# Antibody variants against an acetolactate synthase small subunit

The binder covers a surface formed by several β-strands, their adjoining loops and the end of a helix on the small subunit of Brevibacillus acetolactate synthase. Target and binder are modelled together, and every structure and binding outcome here is computed rather than measured.

Target sequence: MEQRVQVLVENQPGVLARVAALYAEQGVNIDSFSVQPVAGSGLSRMLIVTSCDPAVLAQIVRQMEQLPEVKQVEQIEEAAKEPPAEETD

Starting antibody Fv: VH: EVQLVESGGGLVKPGGSLKLSCAASGFTFSDYDMSWVRQTPEKRLELVAHIFYLRGGTYYPDTVKGRFTISRDNAKNTLYLQMSSLKSEDTAMYYCTRILGVYFYFAYWGQGTTLTVSS VL: DIVMTQSHKFMSTSVGDRVSITCKASQDVNEVLAWYQQRPGQSPKLLIYSASTRFTGVPDRFTGSGSGTDFTFTISSVQAEDLAVYYCQQSQSLNATFGGGTKLEIK

Co-folded model of the target and the binder:
């Protein structure tokens, strides 16, 4: 089952490595890892995609929340995004 | 059911102070970021203050920075906005909001409490 | 700050019509855009987030589209209860900013 986590972090050296290490410590492979800066803030948003047990992910999330650089963590439940309405006129 | 109930609004003279409260129920309050959003008499919506659920981090737009303080009491499920050095431009309906995710999408809103700043 | 512009302050329509409301951002906000409905005397309600995702409980007639700087909110078949002001809002920056609103009037 695909598991998605979004993280708001301070944009500092080594933050990506510390976040990734939490997954590695639990034996979880990361399928996708993307980062986008938040303009004018010194923060970045990460999207991390894995396939792991929800209980293991919850533990990783609790560990992320202990990192001083982490401002917010959101577990995103997998829900089908509805397509945009088709223009039919 | 998520419920947010604001209180503490009123009439204040310029330069005065007032503290707003928001009682939250129906969710685990300590797990969520919260914000105050205001609506001016001209119907403009403006972010006023944001508090992160982690370590009490805050964000303020420049218009209120240094005058307003957002805070929370997780034991009481209550959000606060301490306002000082009030100006006529601060006259608005103040809403307590709960954030959806890491972006500031304002998913749940209270009924609002009105602040009037007038001589 | 990112300025959000809704070019039409008022729009008039009839029950059953299709109506579209536009919103333009002063700089690229990707898909980080929401739409809110505020009925007379009520608090705003979130309808759409991430440009096109309906919030829980929002009817299918409400849709959103666009990315970057140009966004559209559409009601496919207007109902009487859709009389409201509609606001767009970006959250690409921490200072989330709202459009000026578009009041939908029903003849």
């Amino acid at each position: 089952m695909e598991q998605r986590v979004q993280v708001l972090v301070e944009n500092q050296p080594g933050v990506l490595a510390r976040v990734a290490a939490l997954y590695a410590e639990q034996g979880v492979n990361i399928d996708s890892f993307s980062v986008q800066p938040v303009a004018g803030s010194g923060l970045s948003r990460m999207l991390i995609v894995t396939s792991c047990d929800p209980a293991v992910l919850a533990q990783i999330v609790r560990q992320m929340e202990q990192l001083p650089e982490v401002k917010q963590v959101e577990q995103i439940e997998e829900a089908a995004k509805e397509p945009p309405a088709e223009e039919t006129d | 059911e998520v419920q947010l109930v604001e209180s503490g609004g009123g009439l204040v003279k310029p330069g005065g102070s007032l503290k707003l409260s928001c009682a939250a129920s129906g969710f685990t309050f300590s797990d969520y970021d919260m914000s105050w959003v205001r609506q001016t008499p001209e119907k403009r919506l403006e972010l006023v203050a944001h508090i992160f659920y982690l370590r009490g981090g805050t964000y303020y737009p420049d218009t209120v920075k240094g005058r307003f303080t957002i805070s929370r009491d997780n034991a009481k499920n209550t959000l606060y906005l301490q306002m000082s050095s009030l100006k006529s431009e601060d006259t608005a309906m103040y809403y307590c909001t709960r954030i959806l995710g890491v972006y500031f999408y304002f998913a749940y809103w209270g009924q609002g409490t009105t602040l009037t700043v007038s001589s | 700050d990112i300025v959000m512009t809704q070019s039409h302050k008022f729009m008039s329509t009839s029950v059953g019509d299709r109506v579209s409301i536009t919103c333009k951002a002063s700089q690229d906000v990707n898909e980080v855009l929401a739409w809110y409905q505020q009925r007379p005397g009520q608090s705003p309600k979130l309808l759409i987030y991430s440009a096109s995702t309906r919030f829980t409980g929002v009817p299918d007639r409400f849709t959103g589209s666009g990315s970057g700087t140009d966004f559209t909110f559409t009601i496919s078949s207007v109902q009487a209860e859709d009389l409201a002001v509609y606001y767009c809002q970006q959250s690409q920056s921490l200072n989330a900013t709202f459009g000026g609103g578009t009041k939908l009037e029903i003849k």

H: and L: mark the binder's heavy and light chains, and target residues have no prefix. Numbering is sequential along each chain. Each step is compared with the baseline, the best design up to that point.

## Step 1

H:Arg55 to Val is paired with H:Tyr103 to Gln. The arginine, in CDR-H2, hydrogen-bonds to the backbone of Glu65, Leu67 and Val70 and touches Pro68; the CDR-H3 tyrosine rests against Arg45. Under these changes, predicted affinity falls steeply, and the baseline stands. No reliable pose emerges. Valine cannot supply side-chain hydrogen bonds, a plausible cause, though either change could contribute.

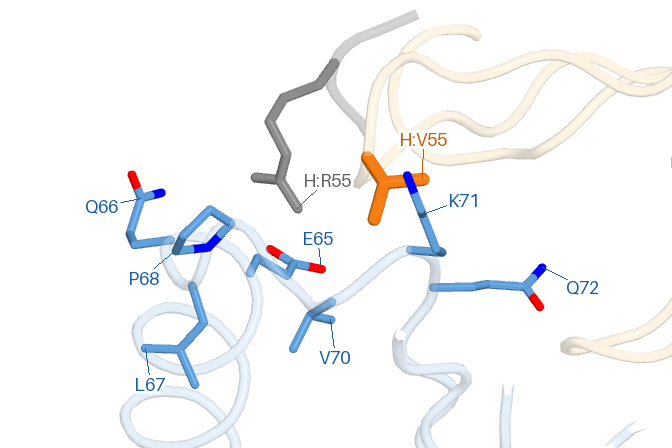
H:Arg55 to Val is overlaid on the baseline pose near Glu65, Leu67 and Val70, with the old side chain gray, the new one orange and target residues blue. Each close-up shows one of several predicted models, with close polar atoms joined by dashes; the text goes by what most predictions agree on, which may be fewer bonds.

## Step 2

L:Asn30 to Ser and L:Thr53 to Glu alter CDR-L1 and CDR-L2 residues that make no stable target contact. In the model, the pair is essentially a non-event for binding and is not kept. The pose shifts and the H:Val102 backbone bonds to Arg45, but neither new residue engages the target, which probably explains the indifference.

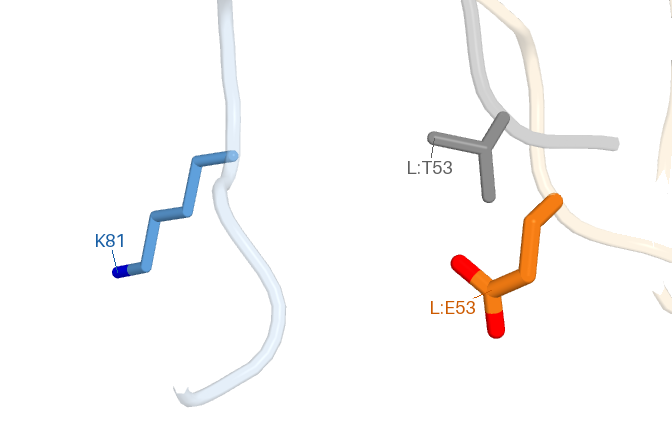
L:Thr53 to Glu is shown with Lys81.

## Step 3

H:Leu54 to Lys replaces a CDR-H2 side chain nestled against Glu65, Val70 and Lys71. The variant is predicted to bind far worse and is dropped. Its placement on the target becomes uncertain. Despite the nearby glutamate, this spot seems to need nonpolar packing, and a charge beside Lys71 may be costly.

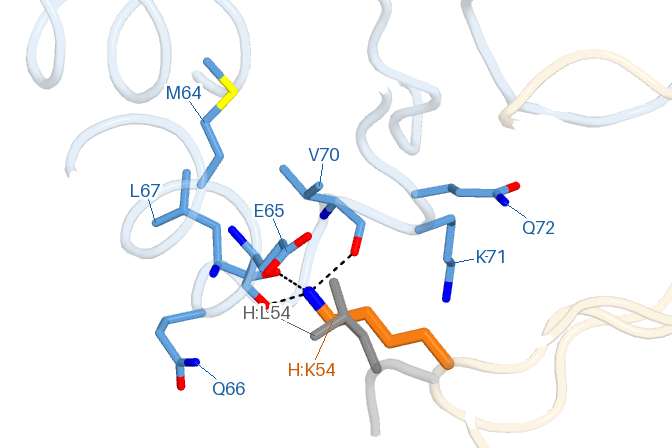
H:Leu54 to Lys is shown with Glu65, Val70 and Lys71.

## Step 4

H:Leu54 to Ala shortens the same side chain between Glu65, Val70 and Lys71. With alanine, the modelled hold loosens sharply, so leucine stays. Again no dependable pose is found. Taken with lysine, this suggests that the site needs both nonpolar character and enough bulk to fill it.

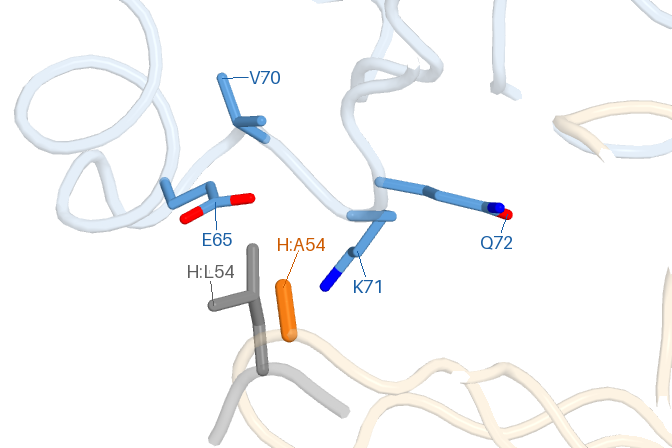
H:Leu54 to Ala is shown with Glu65, Val70 and Lys71.

## Step 5

H:Tyr53 to Arg accompanies L:Thr53 to Asn. The CDR-H2 tyrosine lies against Glu65 and Gln72 and hydrogen-bonds to Glu65 and the Val73 backbone; the threonine makes no lasting contact. Under this pair, predicted affinity rises, and both enter the baseline.

In a shifted pose, arginine forms a salt bridge with Glu65, bonds to Gln72 and retains the Val73 bond, while H:Gly101 loses its backbone bond to Gln72. L:Asn53 stays off the target. Charge pairing is the likely benefit, although it is not tested alone.

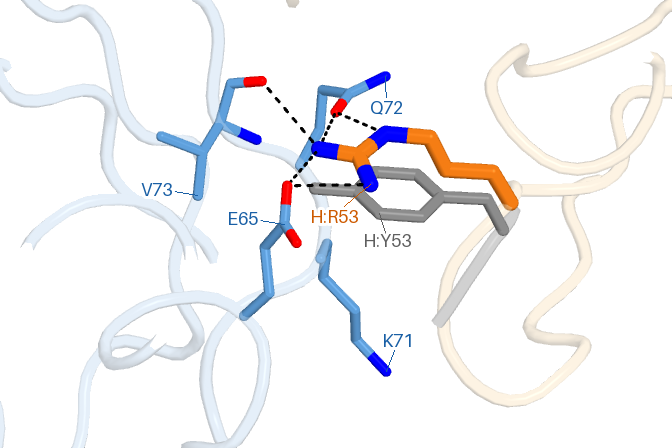
H:Tyr53 to Arg is shown with Glu65, Gln72 and Val73.

## Step 6

H:Phe52 to Trp is combined with L:Leu94 to Lys. The CDR-H2 phenylalanine contacts Leu8 and Lys71, and the CDR-L3 leucine contacts Val38, Ser41 and Leu43. The computed result is a large loss for binding, and neither is kept. The complex has no trustworthy pose. A larger ring may crowd one greasy patch, or a charge may disrupt the other.

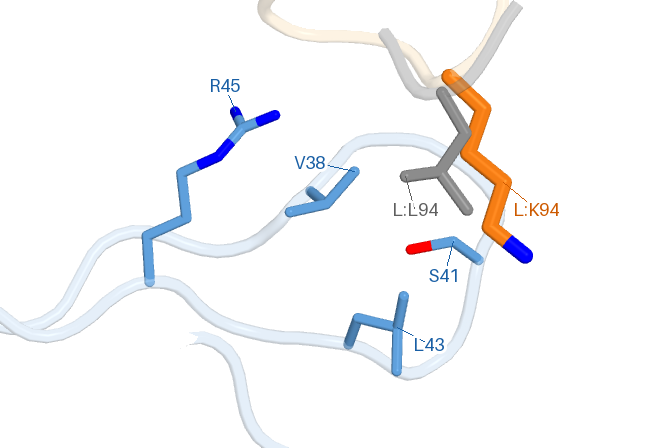
L:Leu94 to Lys is shown with Val38, Ser41 and Leu43.

## Step 7

H:Arg98 to Gly alters a CDR-H3 residue without stable target contact, while L:Leu94 to Thr again replaces the partner of Val38, Ser41 and Leu43. This variant is expected to bind worse and is set aside. Threonine hydrogen-bonds to Ser41 but gives up the leucine's packing, while H:Val102 gains contacts with Leu8 and Arg45. Lost nonpolar contact may be responsible, though glycine could also unsettle CDR-H3.

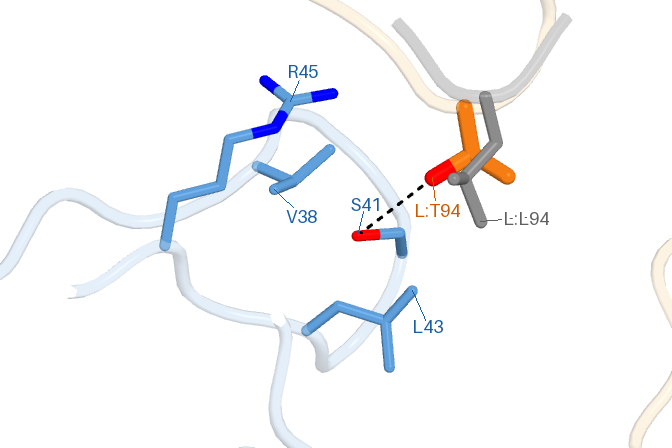
L:Leu94 to Thr is shown with Val38, Ser41 and Leu43.

## Step 8

H:Arg53 to His replaces the partner of Glu65, Gln72 and Val73, and H:Arg98 to Leu alters a residue outside the contact surface. With both, the predicted hold loosens greatly, and the baseline remains. The pose moves and H:Val102 reaches Leu8, but histidine keeps only the Gln72 hydrogen bond. It is probably too short to span the site, though H:Leu98 may share responsibility.

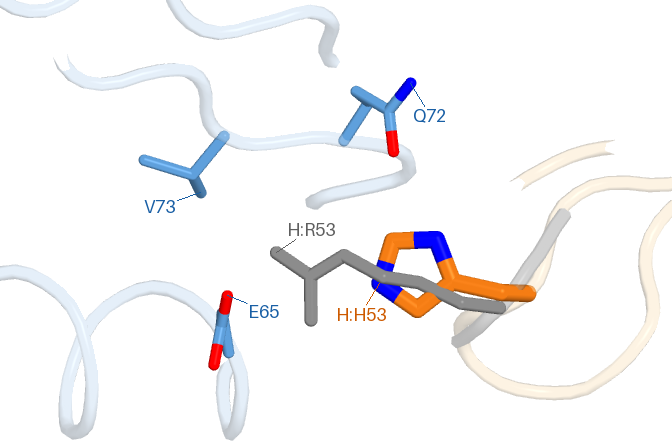
H:Arg53 to His is shown with Glu65, Gln72 and Val73.

## Step 9

H:Asp33 to Ala removes a CDR-H1 hydrogen bond to Gln72. Under this change, computed affinity hardly moves, and aspartate is retained. Alanine only grazes Gln72. As the pose adjusts, H:Arg53 trades its side-chain bond to Gln72 for a backbone one, H:Phe52 reaches Leu43, H:Leu54 makes a backbone bond with Lys71, and H:Val102 loses its Glu74 bond. These exchanges may roughly cancel.

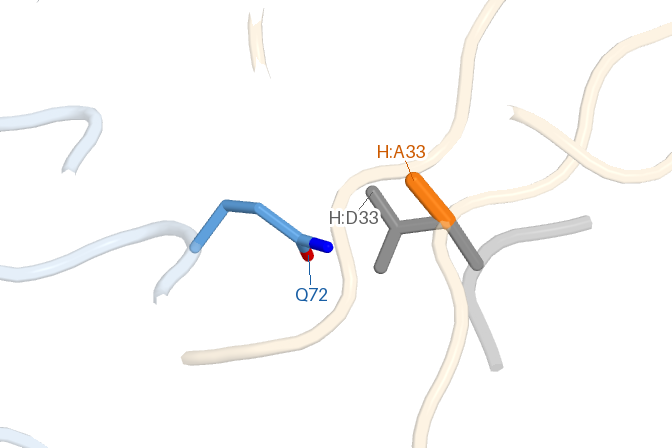
H:Asp33 to Ala is shown with Gln72.

## Step 10

H:Arg55 to Asn alters the residue that touches Pro68 and bonds to the backbone of Glu65, Leu67 and Val70. The model reads this as a loss for binding, so arginine stays. Asparagine preserves these contacts except the Glu65 bond, and H:Leu54 now touches Gln72. The shorter, neutral amide probably serves the backbone carbonyls at this helix end less well.

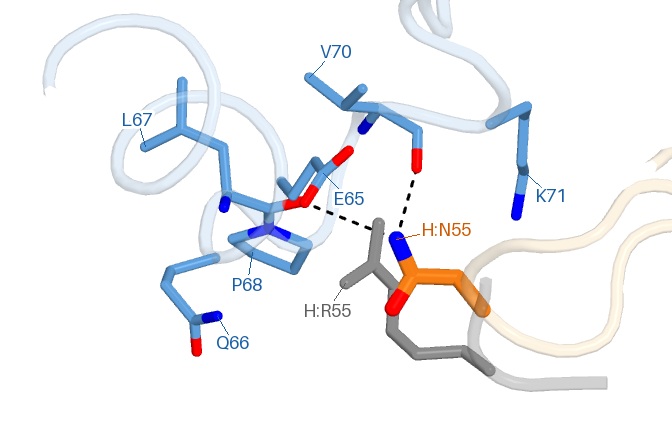
H:Arg55 to Asn is shown with Glu65, Leu67, Pro68 and Val70.

## Step 11

H:Arg53 to Tyr restores the original partner of Glu65, Gln72 and Val73, while H:Tyr103 to Asp replaces the ring against Arg45. The variant shows no clear predicted gain or loss and is not adopted.

The Glu65 salt bridge reverts to a hydrogen bond, and aspartate forms a salt bridge with Arg45. H:Gly101 and H:Val102 gain contacts, while L:Gln92 loses a backbone bond to Arg45. One charge pair may compensate for the other.

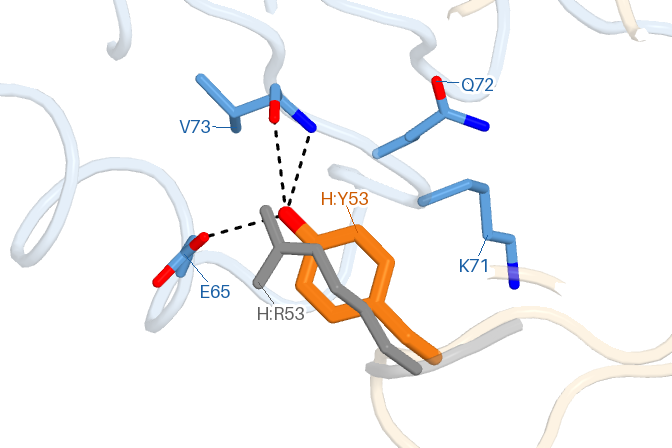
H:Arg53 to Tyr is shown with Glu65, Gln72 and Val73.

## Step 12

H:Arg55 to Ile replaces the hydrogen-bond donor facing the backbone of Glu65, Leu67 and Val70. With isoleucine, the modelled hold weakens drastically, and the change is discarded. As with valine, no convincing pose results. Since asparagine preserves a pose, hydrogen bonding appears to matter more here than nonpolar bulk.

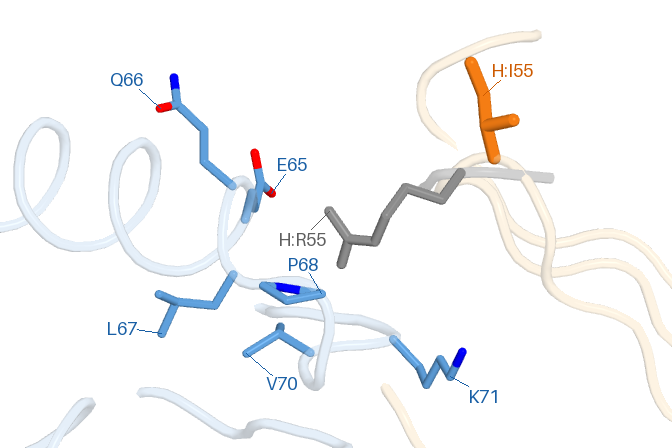
H:Arg55 to Ile is shown with Glu65, Leu67, Pro68 and Val70.

## Step 13

H:Arg53 to Lys alters the partner of Glu65, Gln72 and Val73. It comes with H:Val102 to Tyr, at a CDR-H3 position touching Gln6, Gln72 and Glu74. Under the pair, predicted affinity drops far below the baseline, and neither is kept.

Tyrosine adds contact with Arg45 and a backbone bond to Gln72, but lysine makes no persistent contact. Positive charge alone may not substitute for arginine's branched donor group, or the bulky tyrosine may interfere.

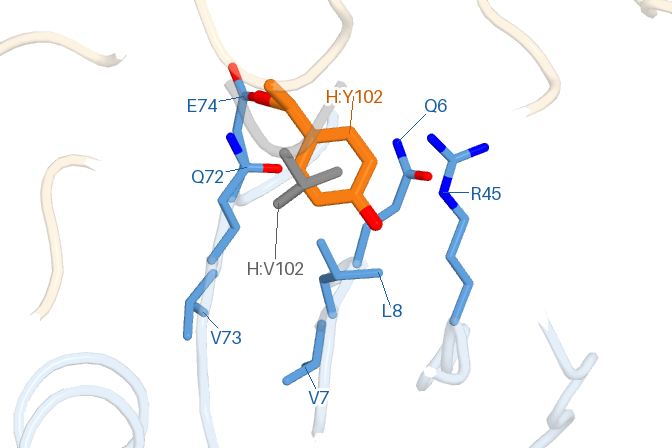
H:Val102 to Tyr is shown with Gln6, Arg45, Gln72 and Glu74.

## Step 14

H:Met34 to Phe alters a CDR-H1 residue without stable target contact. It comes with L:Ser91 to Asn in CDR-L3, where serine bonds to Arg45 through its backbone. The pair is a predicted gain for binding and joins the baseline.

Asparagine keeps that bond and adds a side-chain bond to Arg45. L:Gln92 switches its backbone bond from Arg45 to Ala39, L:Ser93 touches Ala39, and the H:Val102 backbone bonds to Arg45. This richer network may explain the gain, though H:Phe34, still off the target, could help indirectly.

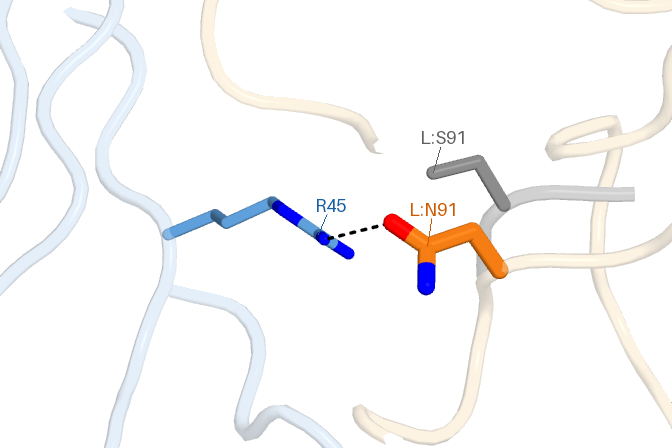
L:Ser91 to Asn is shown with Arg45.

## Step 15

H:Val102 to Thr is paired with L:Glu31 to Gly. The valine now lies against Gln6, Val7, Leu8 and Gln72; the CDR-L1 glutamate has no regular partner on the target. This variant is computed to bind much worse and is dropped.

Threonine keeps the backbone bonds to Arg45 and Glu74 but loses Val7 and Leu8, and L:Leu94 loses a backbone bond with Ala39. A hydroxyl may suit this nonpolar spot poorly, although the glycine's effect cannot be separated.

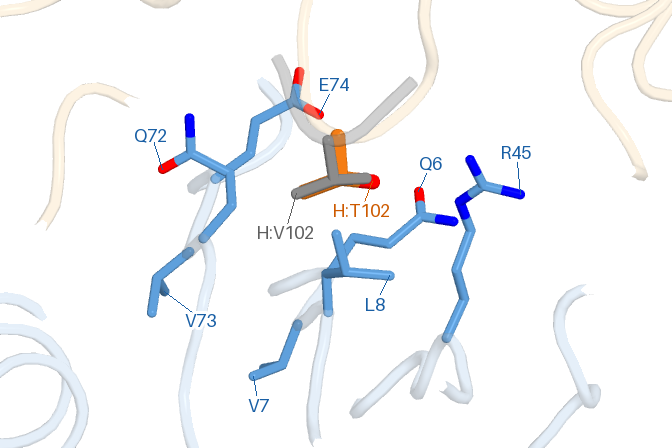
H:Val102 to Thr is shown with Gln6, Val7, Leu8 and Gln72.

## Step 16

H:Leu100 to Gly removes a CDR-H3 side chain with no sustained target contact. With glycine, the predicted hold tightens, and the change is carried forward. Glycine merely brushes Gln72 and Glu74; H:Val102 gains packing against Arg45, and L:Leu94 loses its backbone bond with Ala39. These contacts do not clearly explain the gain, which may reflect a loop freer to settle.

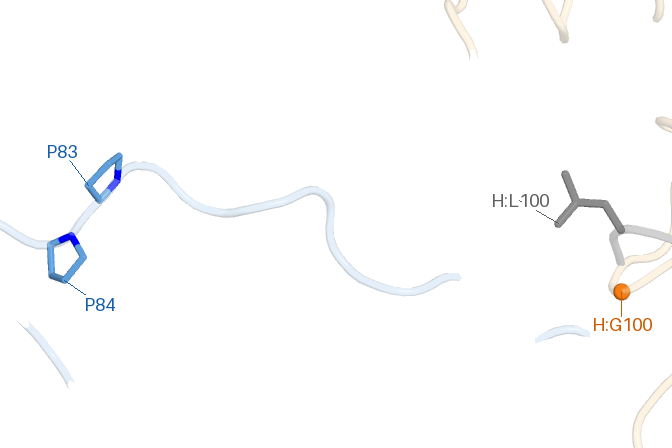
H:Leu100 to Gly is shown with Pro83 and Pro84.

## Step 17

H:Tyr103 to Asn replaces the ring against Arg45, and H:Phe104 to Trp enlarges a neighbour that does not engage the target. Under these changes, modelled affinity declines, and the baseline holds. Asparagine touches and hydrogen-bonds to Arg45, while tryptophan remains unengaged. Contacts of H:Leu54 with Lys71 and L:Ser93 with Ala39 disappear, suggesting that one or both changes disturb the wider fit.

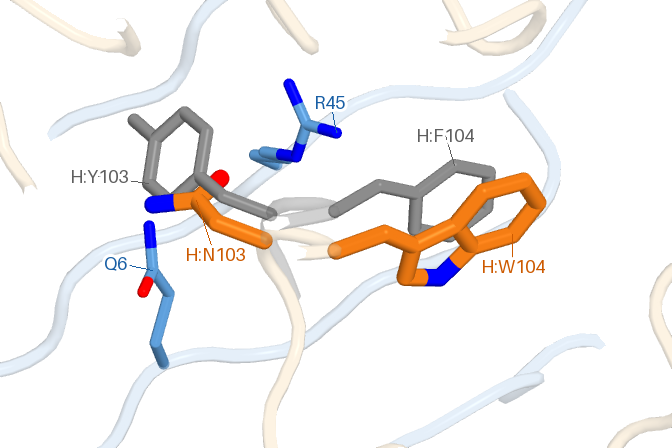
H:Tyr103 to Asn and H:Phe104 to Trp are shown with Gln6 and Arg45.

## The final design

The best design is the step 16 variant, which has a confidently modelled interface and is predicted to bind far better than the start. It carries H:Met34 to Phe, H:Tyr53 to Arg, H:Leu100 to Gly, L:Thr53 to Asn and L:Ser91 to Asn.

Final sequence: VH: EVQLVESGGGLVKPGGSLKLSCAASGFTFSDYDFSWVRQTPEKRLELVAHIFRLRGGTYYPDTVKGRFTISRDNAKNTLYLQMSSLKSEDTAMYYCTRIGGVYFYFAYWGQGTTLTVSS VL: DIVMTQSHKFMSTSVGDRVSITCKASQDVNEVLAWYQQRPGQSPKLLIYSASNRFTGVPDRFTGSGSGTDFTFTISSVQAEDLAVYYCQQNQSLNATFGGGTKLEIK

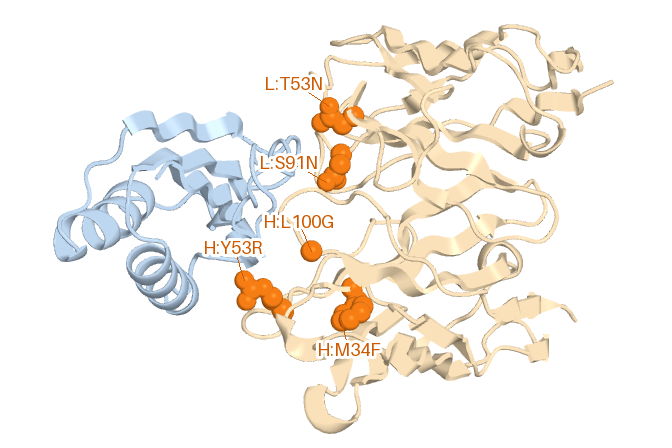
The final complex is shown with the target pale blue, the binder pale orange and side chains that differ from the start as orange spheres.

## What the target wants

The predictions favor an Arg–Leu–Arg run in CDR-H2. H:Arg53 pairs with Glu65 and reaches Gln72 and Val73, H:Leu54 fills the space by Val70 and Lys71, and H:Arg55 donates hydrogen bonds to the backbone at the helix end.

They also favor nonpolar side chains at H:Phe52 and H:Val102, around Leu8, and at L:Leu94, against Val38 and Leu43, although this evidence comes from paired changes. Arg45 is served by the L:Asn91 amide and H:Tyr103, with aspartate a possible alternative to the tyrosine. Glycine is preferred to leucine at H:100, while the H:Asp33 hydrogen bond appears dispensable.

The clearest things to avoid, according to the models, are lysine or alanine at H:54 and nonpolar or shorter replacements at H:55. Variants that lose Glu65 contact at H:53, or trade nonpolar packing for a polar group at H:102 or L:94, are also predicted to bind worse.